# Editing a nanobody against a DUF2288 family protein

The target, a DUF2288 family protein from Oligoflexus, possibly one domain of it: MSQNPELELRPKLAAEVDIAPWSALVRHFAFGRVYVVRPPWDILDAALALHRDDKAAVQEAMTQKRLEQPHDEEVQAWVTTNANFDVLVISPFVLIQVQNDRQT

The starting nanobody, numbered sequentially rather than by an antibody scheme: QVQLVESGGGLVRPGGSLRLSCAASGSTSGISIMGWYRQAPGKQRELVARIGRYGFANYADSVKGRFTISRDNAKNAVYLQMNSLKPEDTAVYYCNALDYSSGRINYWGQGTQVTVSS

The two are predicted to dock like this:
């Protein structure tokens, strides 16, 4: 039986991950709330660091480009394709992660 | 641990329809996104459709307008209605469930064969 609150938190947040197209995210992006999660992090790694207010982990992730605001070039591509993302909200942040359509 | 069981594959003529079903069992509370992938001989497995808990779906361009994904959250089941089938839709279709509870884990079914042939 687990007594660690973080072990119980991860499954609860995992169930809230959903899909959204870029068109549903544009307003949040305009307010600077959208953050892209990049490997090796998954979207829950970011969510937990933000939920904990783990400033050191978040700063390290930003330095290593594992967590960052979208670049202008990729946003323009996403607008064109109306790309789809795994999405998780940790208010006020909207976390997104790009999915590979060809999975092996 | 999650088990996925597909059904509904088969042989059909061009222009025909099939409906695939997939049921998830086991420790399903962490599943967020379900979907269908397919793999034709000699090709990489490719996305067909994905659907979230609230019904928002995305589709591969090659199936838009012909295939519809749907989901029953109470049954942990996902369905793929395939209309206007073409020979190029011939593949093994795999059910997928995505679970972030213990890292990012994709669960896969065994696959069901869909053959579209004259």
């Amino acid at each position: 039986m687990s007594q660690n609150p973080e072990l119980e938190l991860r499954p609860k947040l995992a169930a809230e991950v959903d899909i959204a197209p870029w068109s549903a995210l544009v307003r949040h992006f305009a307010f600077g709330r959208v953050y892209v999660v990049r490997p090796p992090w998954d979207i829950l790694d970011a969510a937990l660091a933000l939920h904990r207010d783990d400033k050191a982990a978040v700063q390290e992730a930003m330095t290593q480009k594992r967590l960052e605001q979208p670049h202008d070039e990729e946003v323009q591509a996403w607008v064109t394709t109306n790309a789809n993302f795994d999405v998780l909200v940790i208010s006020p942040f909207v976390l997104i992660q790009v999915q590979n359509d060809r999975q092996t | 641990q999650v088990q996925l069981v597909e059904s509904g594959g088969g042989l059909v003529r061009p222009g025909g329809s099939l409906r695939l079903s997939c049921a998830a069992s086991g420790s399903t509370s962490g599943i967020s996104i379900m979907g269908w992938y397919r793999q034709a001989p000699g090709k990489q497995r490719e996305l067909v459709a994905r659907i979230g808990r609230y019904g928002f779906a995305n589709y591969a361009d090659s199936v838009k307008g012909r295939f519809t994904i749907s989901r029953d959250n109470a049954k942990n089941a996902v369905y793929l209605q395939m209309n206007s089938l073409k020979p190029e839709d011939t593949a093994v279709y795999y059910c997928n469930a995505l679970d972030y509870s213990s890292g990012r884990i994709n669960y896969w079914g065994q696959g069901t064969q869909v053959t579209v042939s004259s």

Every structure and binding outcome here is a computed prediction, with no laboratory measurement behind it.

## Tyr54→Met and Arg104→Gly

Would this mutant be preferred over the template, meaning the best design so far?

No, the template is predicted to bind better. In CDR3, Arg104 forms a salt bridge with target Asp86 and a backbone hydrogen bond with target Asp42, and glycine keeps neither. In CDR2, Met54 rests on target Asp18, which tyrosine only grazed. The lost CDR3 contacts may outweigh that gain, though neither edit is tested alone.

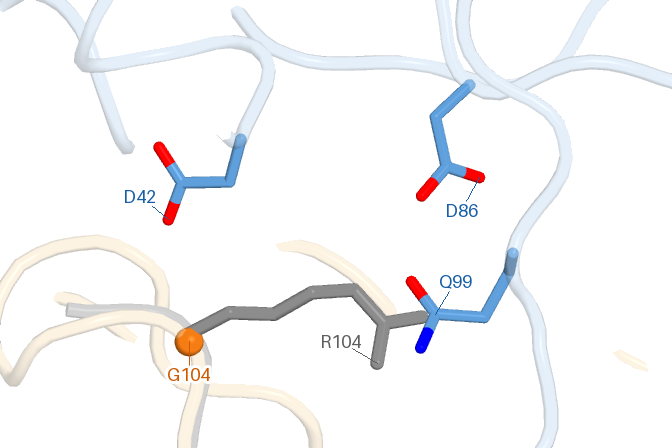
Arg104→Gly near target Asp42, Asp86 and Gln99, with the old side chain gray, the new one orange and target residues blue. Here and below, any dashes link polar atoms that lie close in one sampled model; the text goes by what most predictions agree on, which may be fewer bonds.

## Ser102→Ile

Does Ser102→Ile improve binding?

No, it is predicted to be roughly neutral. Serine and isoleucine at this CDR3 position both just brush target Arg10, so the added hydrophobic bulk seems to find little to cover.

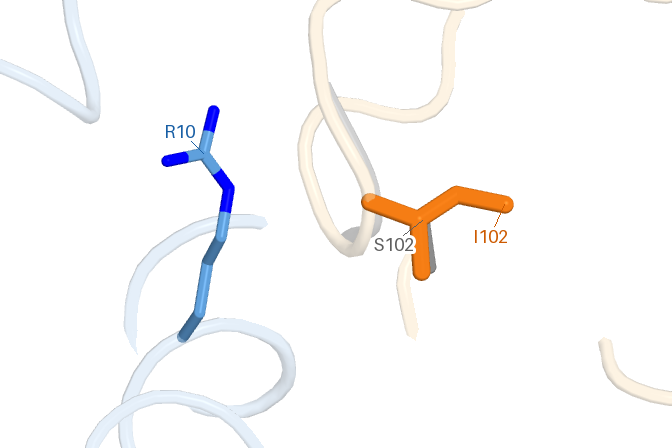
Ser102→Ile beside target Arg10.

## Ser32→Leu and Tyr54→Arg

Does this pair lose or gain affinity?

It loses a great deal of predicted affinity, and no reliable bound arrangement emerges. In the template, CDR1's Ser32 nestles against target Ala15 and Val17, while Tyr54 skims target Glu16 and Asp18. Arginine might seem suited to those acids, but leucine may be too large for serine's spot. Either edit could be responsible.

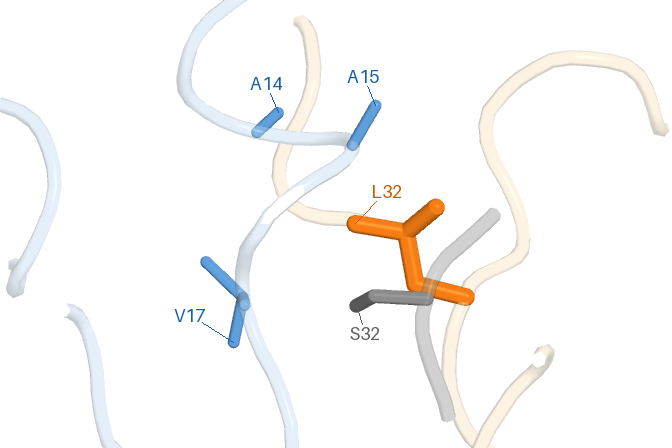
Ser32→Leu with target Ala14, Ala15 and Val17.

## Ile33→Val and Arg104→Gly

What happens to binding with these two edits?

Predicted binding gets far weaker, and the complex cannot be modelled with confidence. CDR1's Ile33 lies against Asp18 and Ile19 on a target strand. Valine is one carbon shorter and glycine removes the Arg104 salt bridge, so the pair plausibly loosens two loops at once.

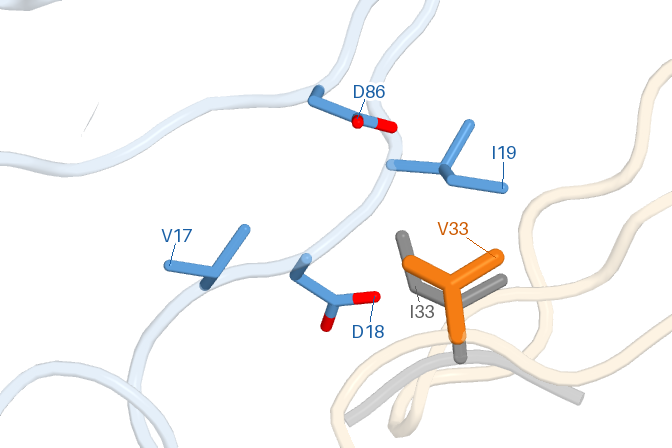
Ile33→Val with target Val17, Asp18, Ile19 and Asp86.

## Phe56→Ser

If only mutants that improve binding are worth making, does Phe56→Ser qualify?

It qualifies: predicted binding goes up, and this mutant becomes the template. Both residues at this CDR2 position lean on target Ile19, so the contacts do not explain the gain. The ring is evidently dispensable, and a small polar side chain may sit more easily along the target strand.

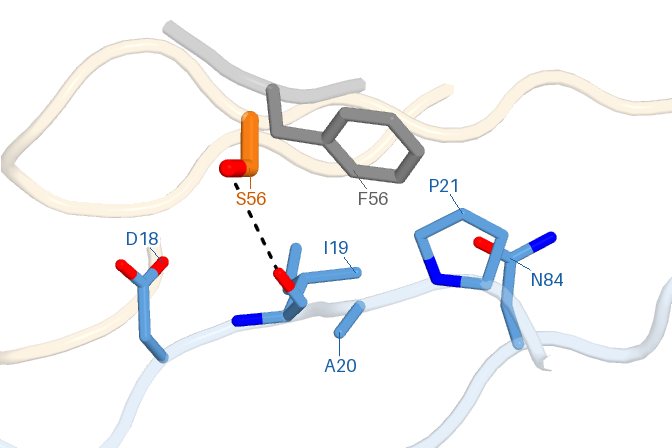
Phe56→Ser among target Asp18, Ile19, Ala20, Pro21 and Asn84.

## Ile33→Trp and Asn58→His

Does this pair undermine what the template does well?

Yes, predicted binding falls sharply, leaving no trustworthy model of the complex. In the template, Ile33 touches target Ile19 and CDR2's Asn58 touches target Asn84. Both edits put rings against target strands, where they may not fit, but their effects cannot be separated.

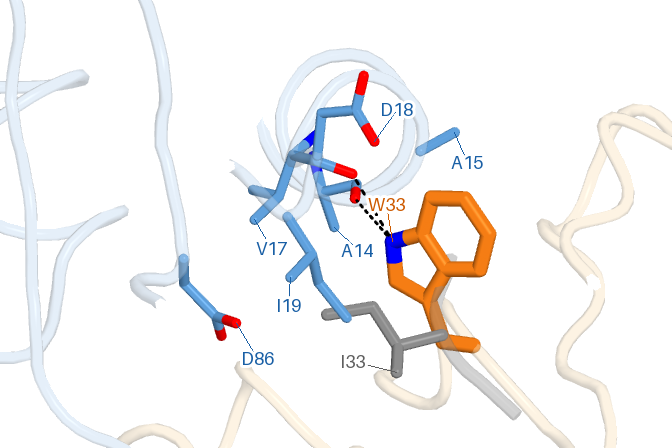
Ile33→Trp with target Ala14, Ala15, Val17, Asp18, Ile19 and Asp86.

## Arg53→Phe and Ser102→Tyr

Would this mutant be preferred for engaging the target?

No, the template is predicted to bind far better. CDR2's Arg53 hydrogen-bonds to the backbone of target Ala15, which a phenylalanine side chain cannot do. Neighboring Tyr54 also loses the hydrogen bond it makes to target Glu16 in the template. Tyr102, like serine, hardly reaches target Arg10, so suspicion falls mainly on position 53.

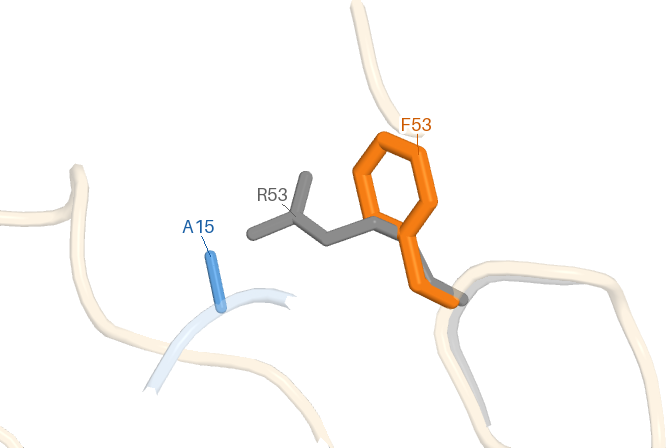
Arg53→Phe beside target Ala15.

## Gly103→Arg

Does Gly103→Arg improve binding?

No, the prediction is about the same. This CDR3 position only skirts target Arg10 and Asp42 with either residue, and the new charge forms no salt bridge. Binder Ile33 gains contact with target Asp18, and binder Ser102 a backbone hydrogen bond with target Arg10, to no net benefit.

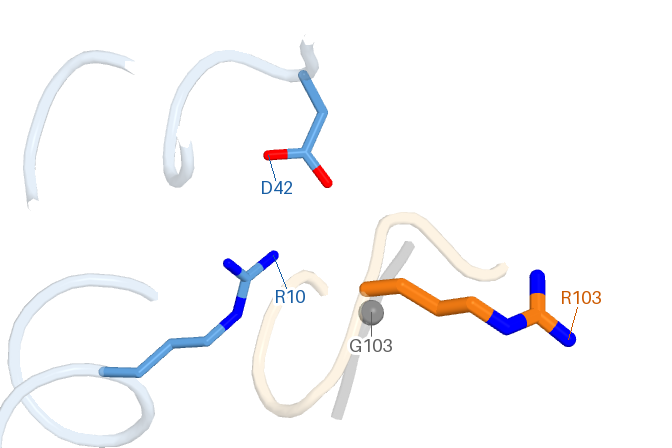
Gly103→Arg near target Arg10 and Asp42.

## Tyr54→Ser and Ser102→Tyr

Is affinity lost or gained with this pair?

Predicted affinity rises, and both edits enter the template. Position 54 trades its hydrogen bond to target Glu16 for bonds to target Asp18, through both backbone and side chain. A short hydroxyl-bearing residue seems well matched to that acid. Tyr102 now lies against Leu7 and Arg10 on the target helix and hydrogen-bonds to the Leu7 backbone. Either edit, or both, could supply the gain.

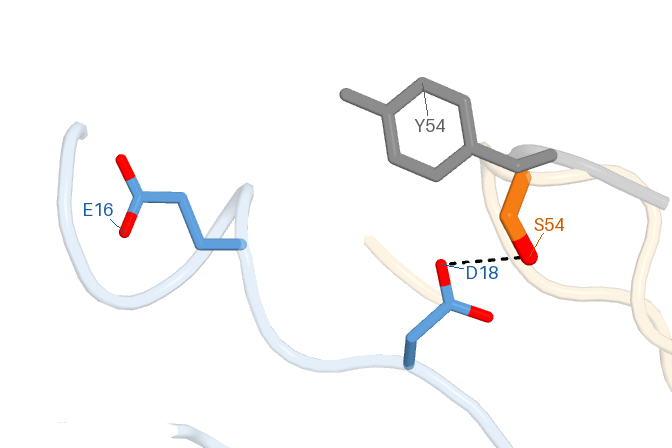
Tyr54→Ser with target Glu16 and Asp18.

## Ser101→Tyr

What happens if we go with Ser101→Tyr?

Binding is predicted to get much weaker. Both residues at this CDR3 position make a backbone hydrogen bond with target Arg10 and touch target Pro11, so the contacts leave the drop unexplained. A large ring may be hard to accommodate so near the helix.

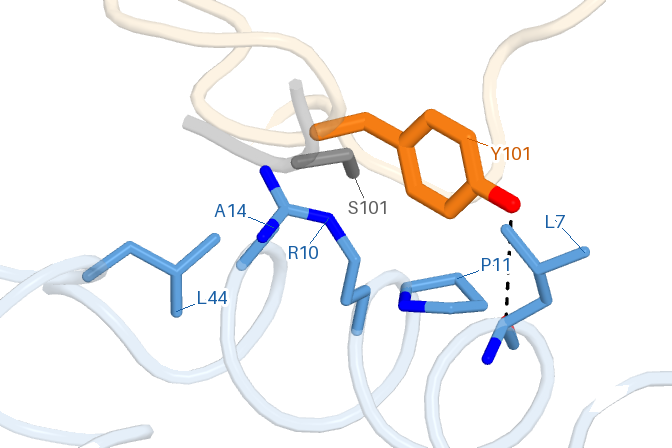
Ser101→Tyr among target Leu7, Arg10, Pro11, Ala14 and Leu44.

## Ser56→Arg and Arg104→Lys

On a budget reserved for improved binders, does this mutant qualify?

It doesn't; predicted binding is flat. Arg56 gives up a hydrogen bond that serine now makes to the backbone of target Ile19, but lies along both Ile19 and target Ala20. Lys104 keeps the backbone bond to target Asp42 and loses the salt bridge to target Asp86. That bridge therefore looks dispensable, at least in this pairing.

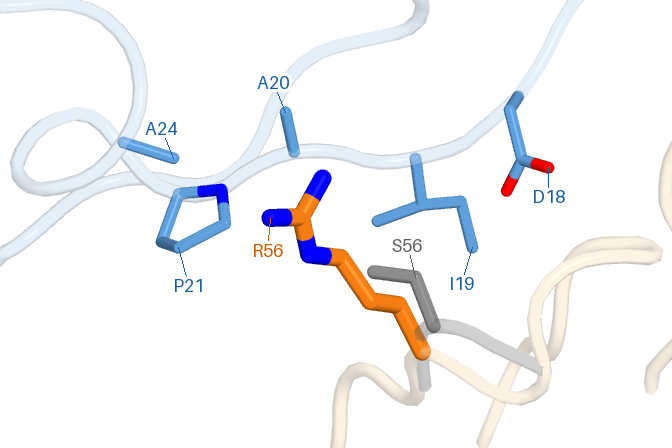
Ser56→Arg with target Asp18, Ile19, Ala20, Pro21 and Ala24.

## Gly52→Gln and Arg53→Ile

Do these CDR2 edits undermine the template's hold?

Yes, predicted binding is far worse, and the nanobody shifts on the target. Gln52 reaches the backbone of target Val17 and presses on target Asp18, where glycine made little contact. Ile53 touches target Ala15 but loses arginine's hydrogen bond to it. Binder Arg50 also loses its bonds to target Asp86 and Gln99. Added bulk at 52 may displace the loop, though both mutants lacking Arg53 fare badly.

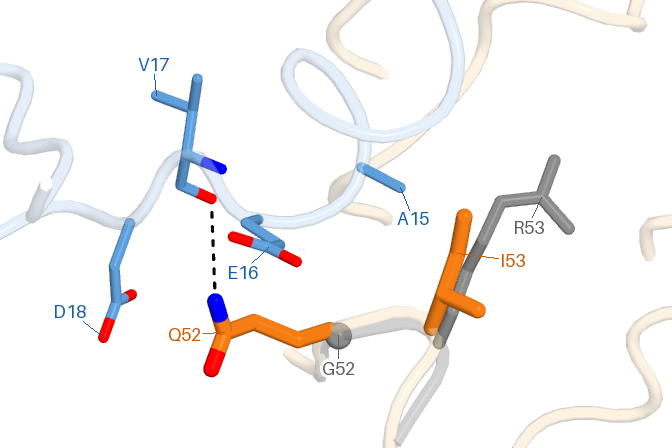
Gly52→Gln and Arg53→Ile near target Ala15, Glu16, Val17 and Asp18, with the old binder laid onto the new pose.

## Arg50→Asn and Ser56→Arg

Would this mutant be chosen over the template?

No, the template is predicted to bind better. CDR2's Arg50 forms a salt bridge with target Asp86 and a hydrogen bond with target Gln99, whereas the shorter, uncharged asparagine just rests on target Ile19. Arg56 loses serine's bond to the Ile19 backbone and makes only glancing contact. Since Arg56 is tolerated alongside Lys104, losing Arg50 is the likelier cause.

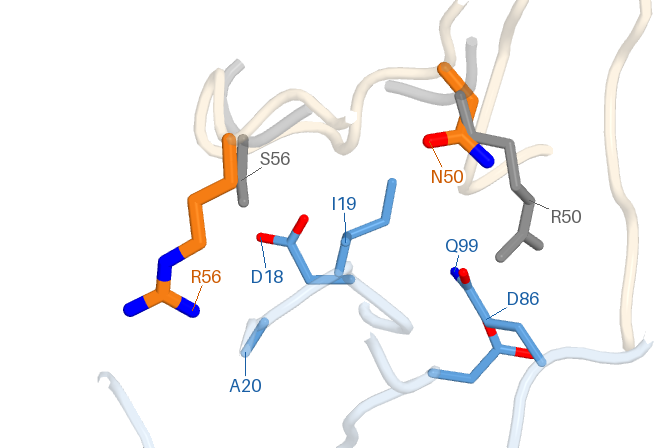
Ser56→Arg and Arg50→Asn with target Asp18, Ile19, Ala20, Asp86 and Gln99.

## Tyr102→Phe

Does Tyr102→Phe improve binding?

No, it is roughly neutral in the prediction. Without the hydroxyl, the residue loses its hydrogen bond and packing with target Leu7 and only brushes target Arg10. Those contacts apparently add little, which hints that Ser54 contributes more to the earlier paired gain.

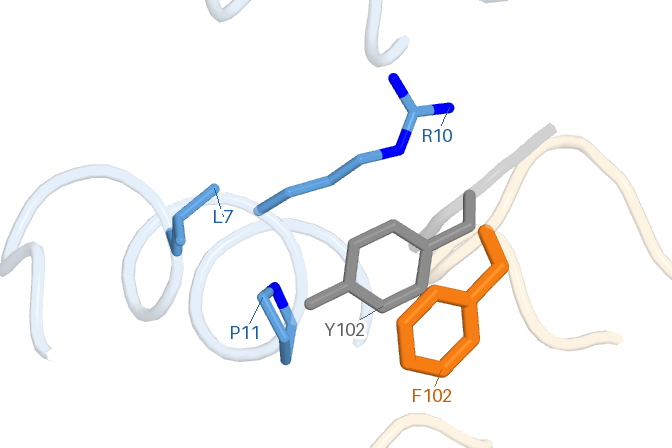
Tyr102→Phe near target Leu7, Arg10 and Pro11.

## Ser32→Gly and Asn106→Ser

Does this mutant lose or gain affinity?

It gains predicted affinity and becomes the template. Gly32 touches target Ala15 and Val17 more lightly than serine does, but binder Ile33 adds contacts with target Val17 and Asp86, and binder Arg53 gains a backbone hydrogen bond with target Asp18. Removing a side chain may let these neighbors settle closer. CDR3's Ser106 just grazes target Thr104, where asparagine had no lasting contact, but a contribution cannot be excluded.

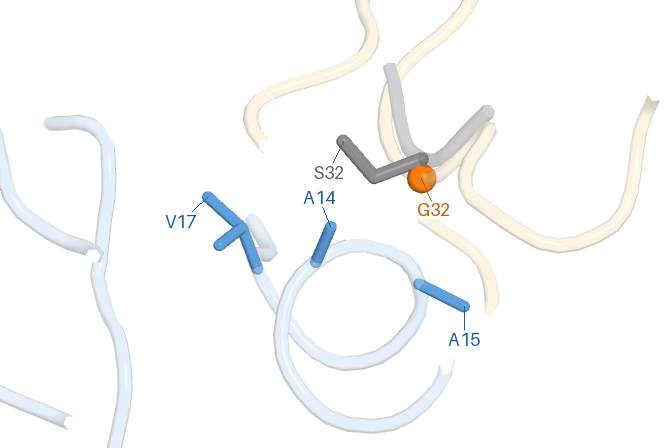
Ser32→Gly with target Ala14, Ala15 and Val17.

## Asn58→Gly

What does Asn58→Gly do to binding?

Predicted binding gets weaker. Asn58 rests on target Asn84 and, in this template, hydrogen-bonds to it, while glycine has no amide side chain to offer. The Arg53 backbone bond to target Asp18 also disappears, as does the packing of binder Ser101 and Tyr102 on target Arg10. Asn58 may thus help steady the wider interface.

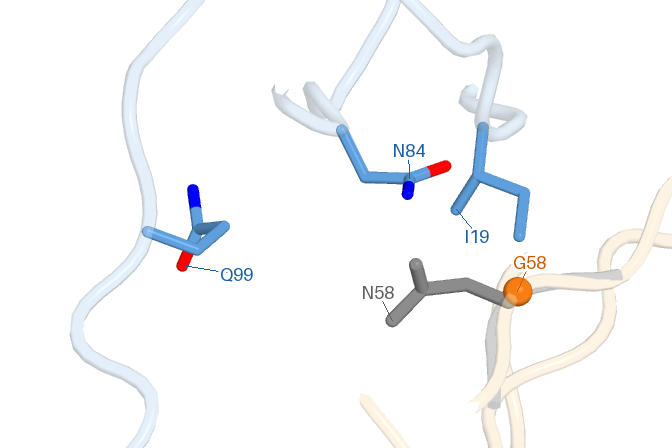
Asn58→Gly with target Ile19, Asn84 and Gln99.

## What this target wants from a binder

The best design carries Ser32→Gly, Tyr54→Ser, Phe56→Ser, Ser102→Tyr and Asn106→Ser. It is predicted to bind far better than the start, with a confidently modelled interface.

Its sequence: QVQLVESGGGLVRPGGSLRLSCAASGSTSGIGIMGWYRQAPGKQRELVARIGRSGSANYADSVKGRFTISRDNAKNAVYLQMNSLKPEDTAVYYCNALDYSYGRISYWGQGTQVTVSS

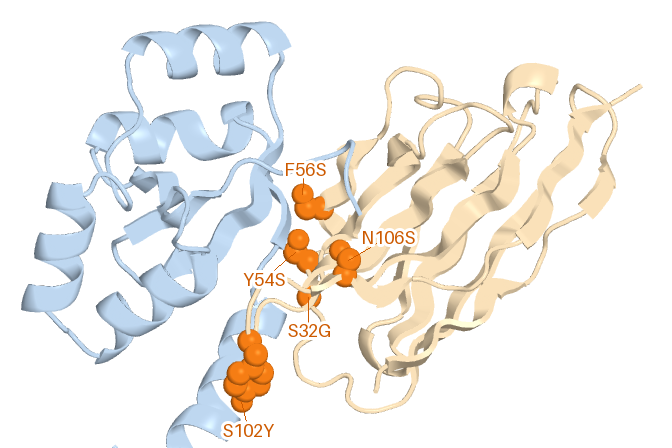
The whole final complex, with the target pale blue, the binder pale orange and side chains that differ from the start as orange spheres.

Along the target's Ala15 to Ile19 stretch, the predictions favor small residues and hydrogen bonds: binder Gly32, Ser54 bonding to target Asp18, and Ser56 bonding to the target Ile19 backbone. They also favor keeping binder Ile33 as a hydrophobic contact and Arg53 as a donor to the target Ala15 backbone. Nearby, binder Arg50 supplies a positive charge for target Asp86, and binder Asn58 an amide for target Asn84.

In CDR3, Tyr100, which is never edited, covers target Ala14, Val17, Asp42, Ile43 and Leu44 and hydrogen-bonds to target Asp86. The predictions favor a small serine at binder position 101 and a long basic residue at 104, while 102 and 103 appear more tolerant.

The clearest thing to avoid is a bulky ring at 101, followed by stripping the side chain from 58. Paired edits also argue, less certainly, against bulk at 32 or 52, resizing Ile33, replacing Arg50 or Arg53, and glycine at 104.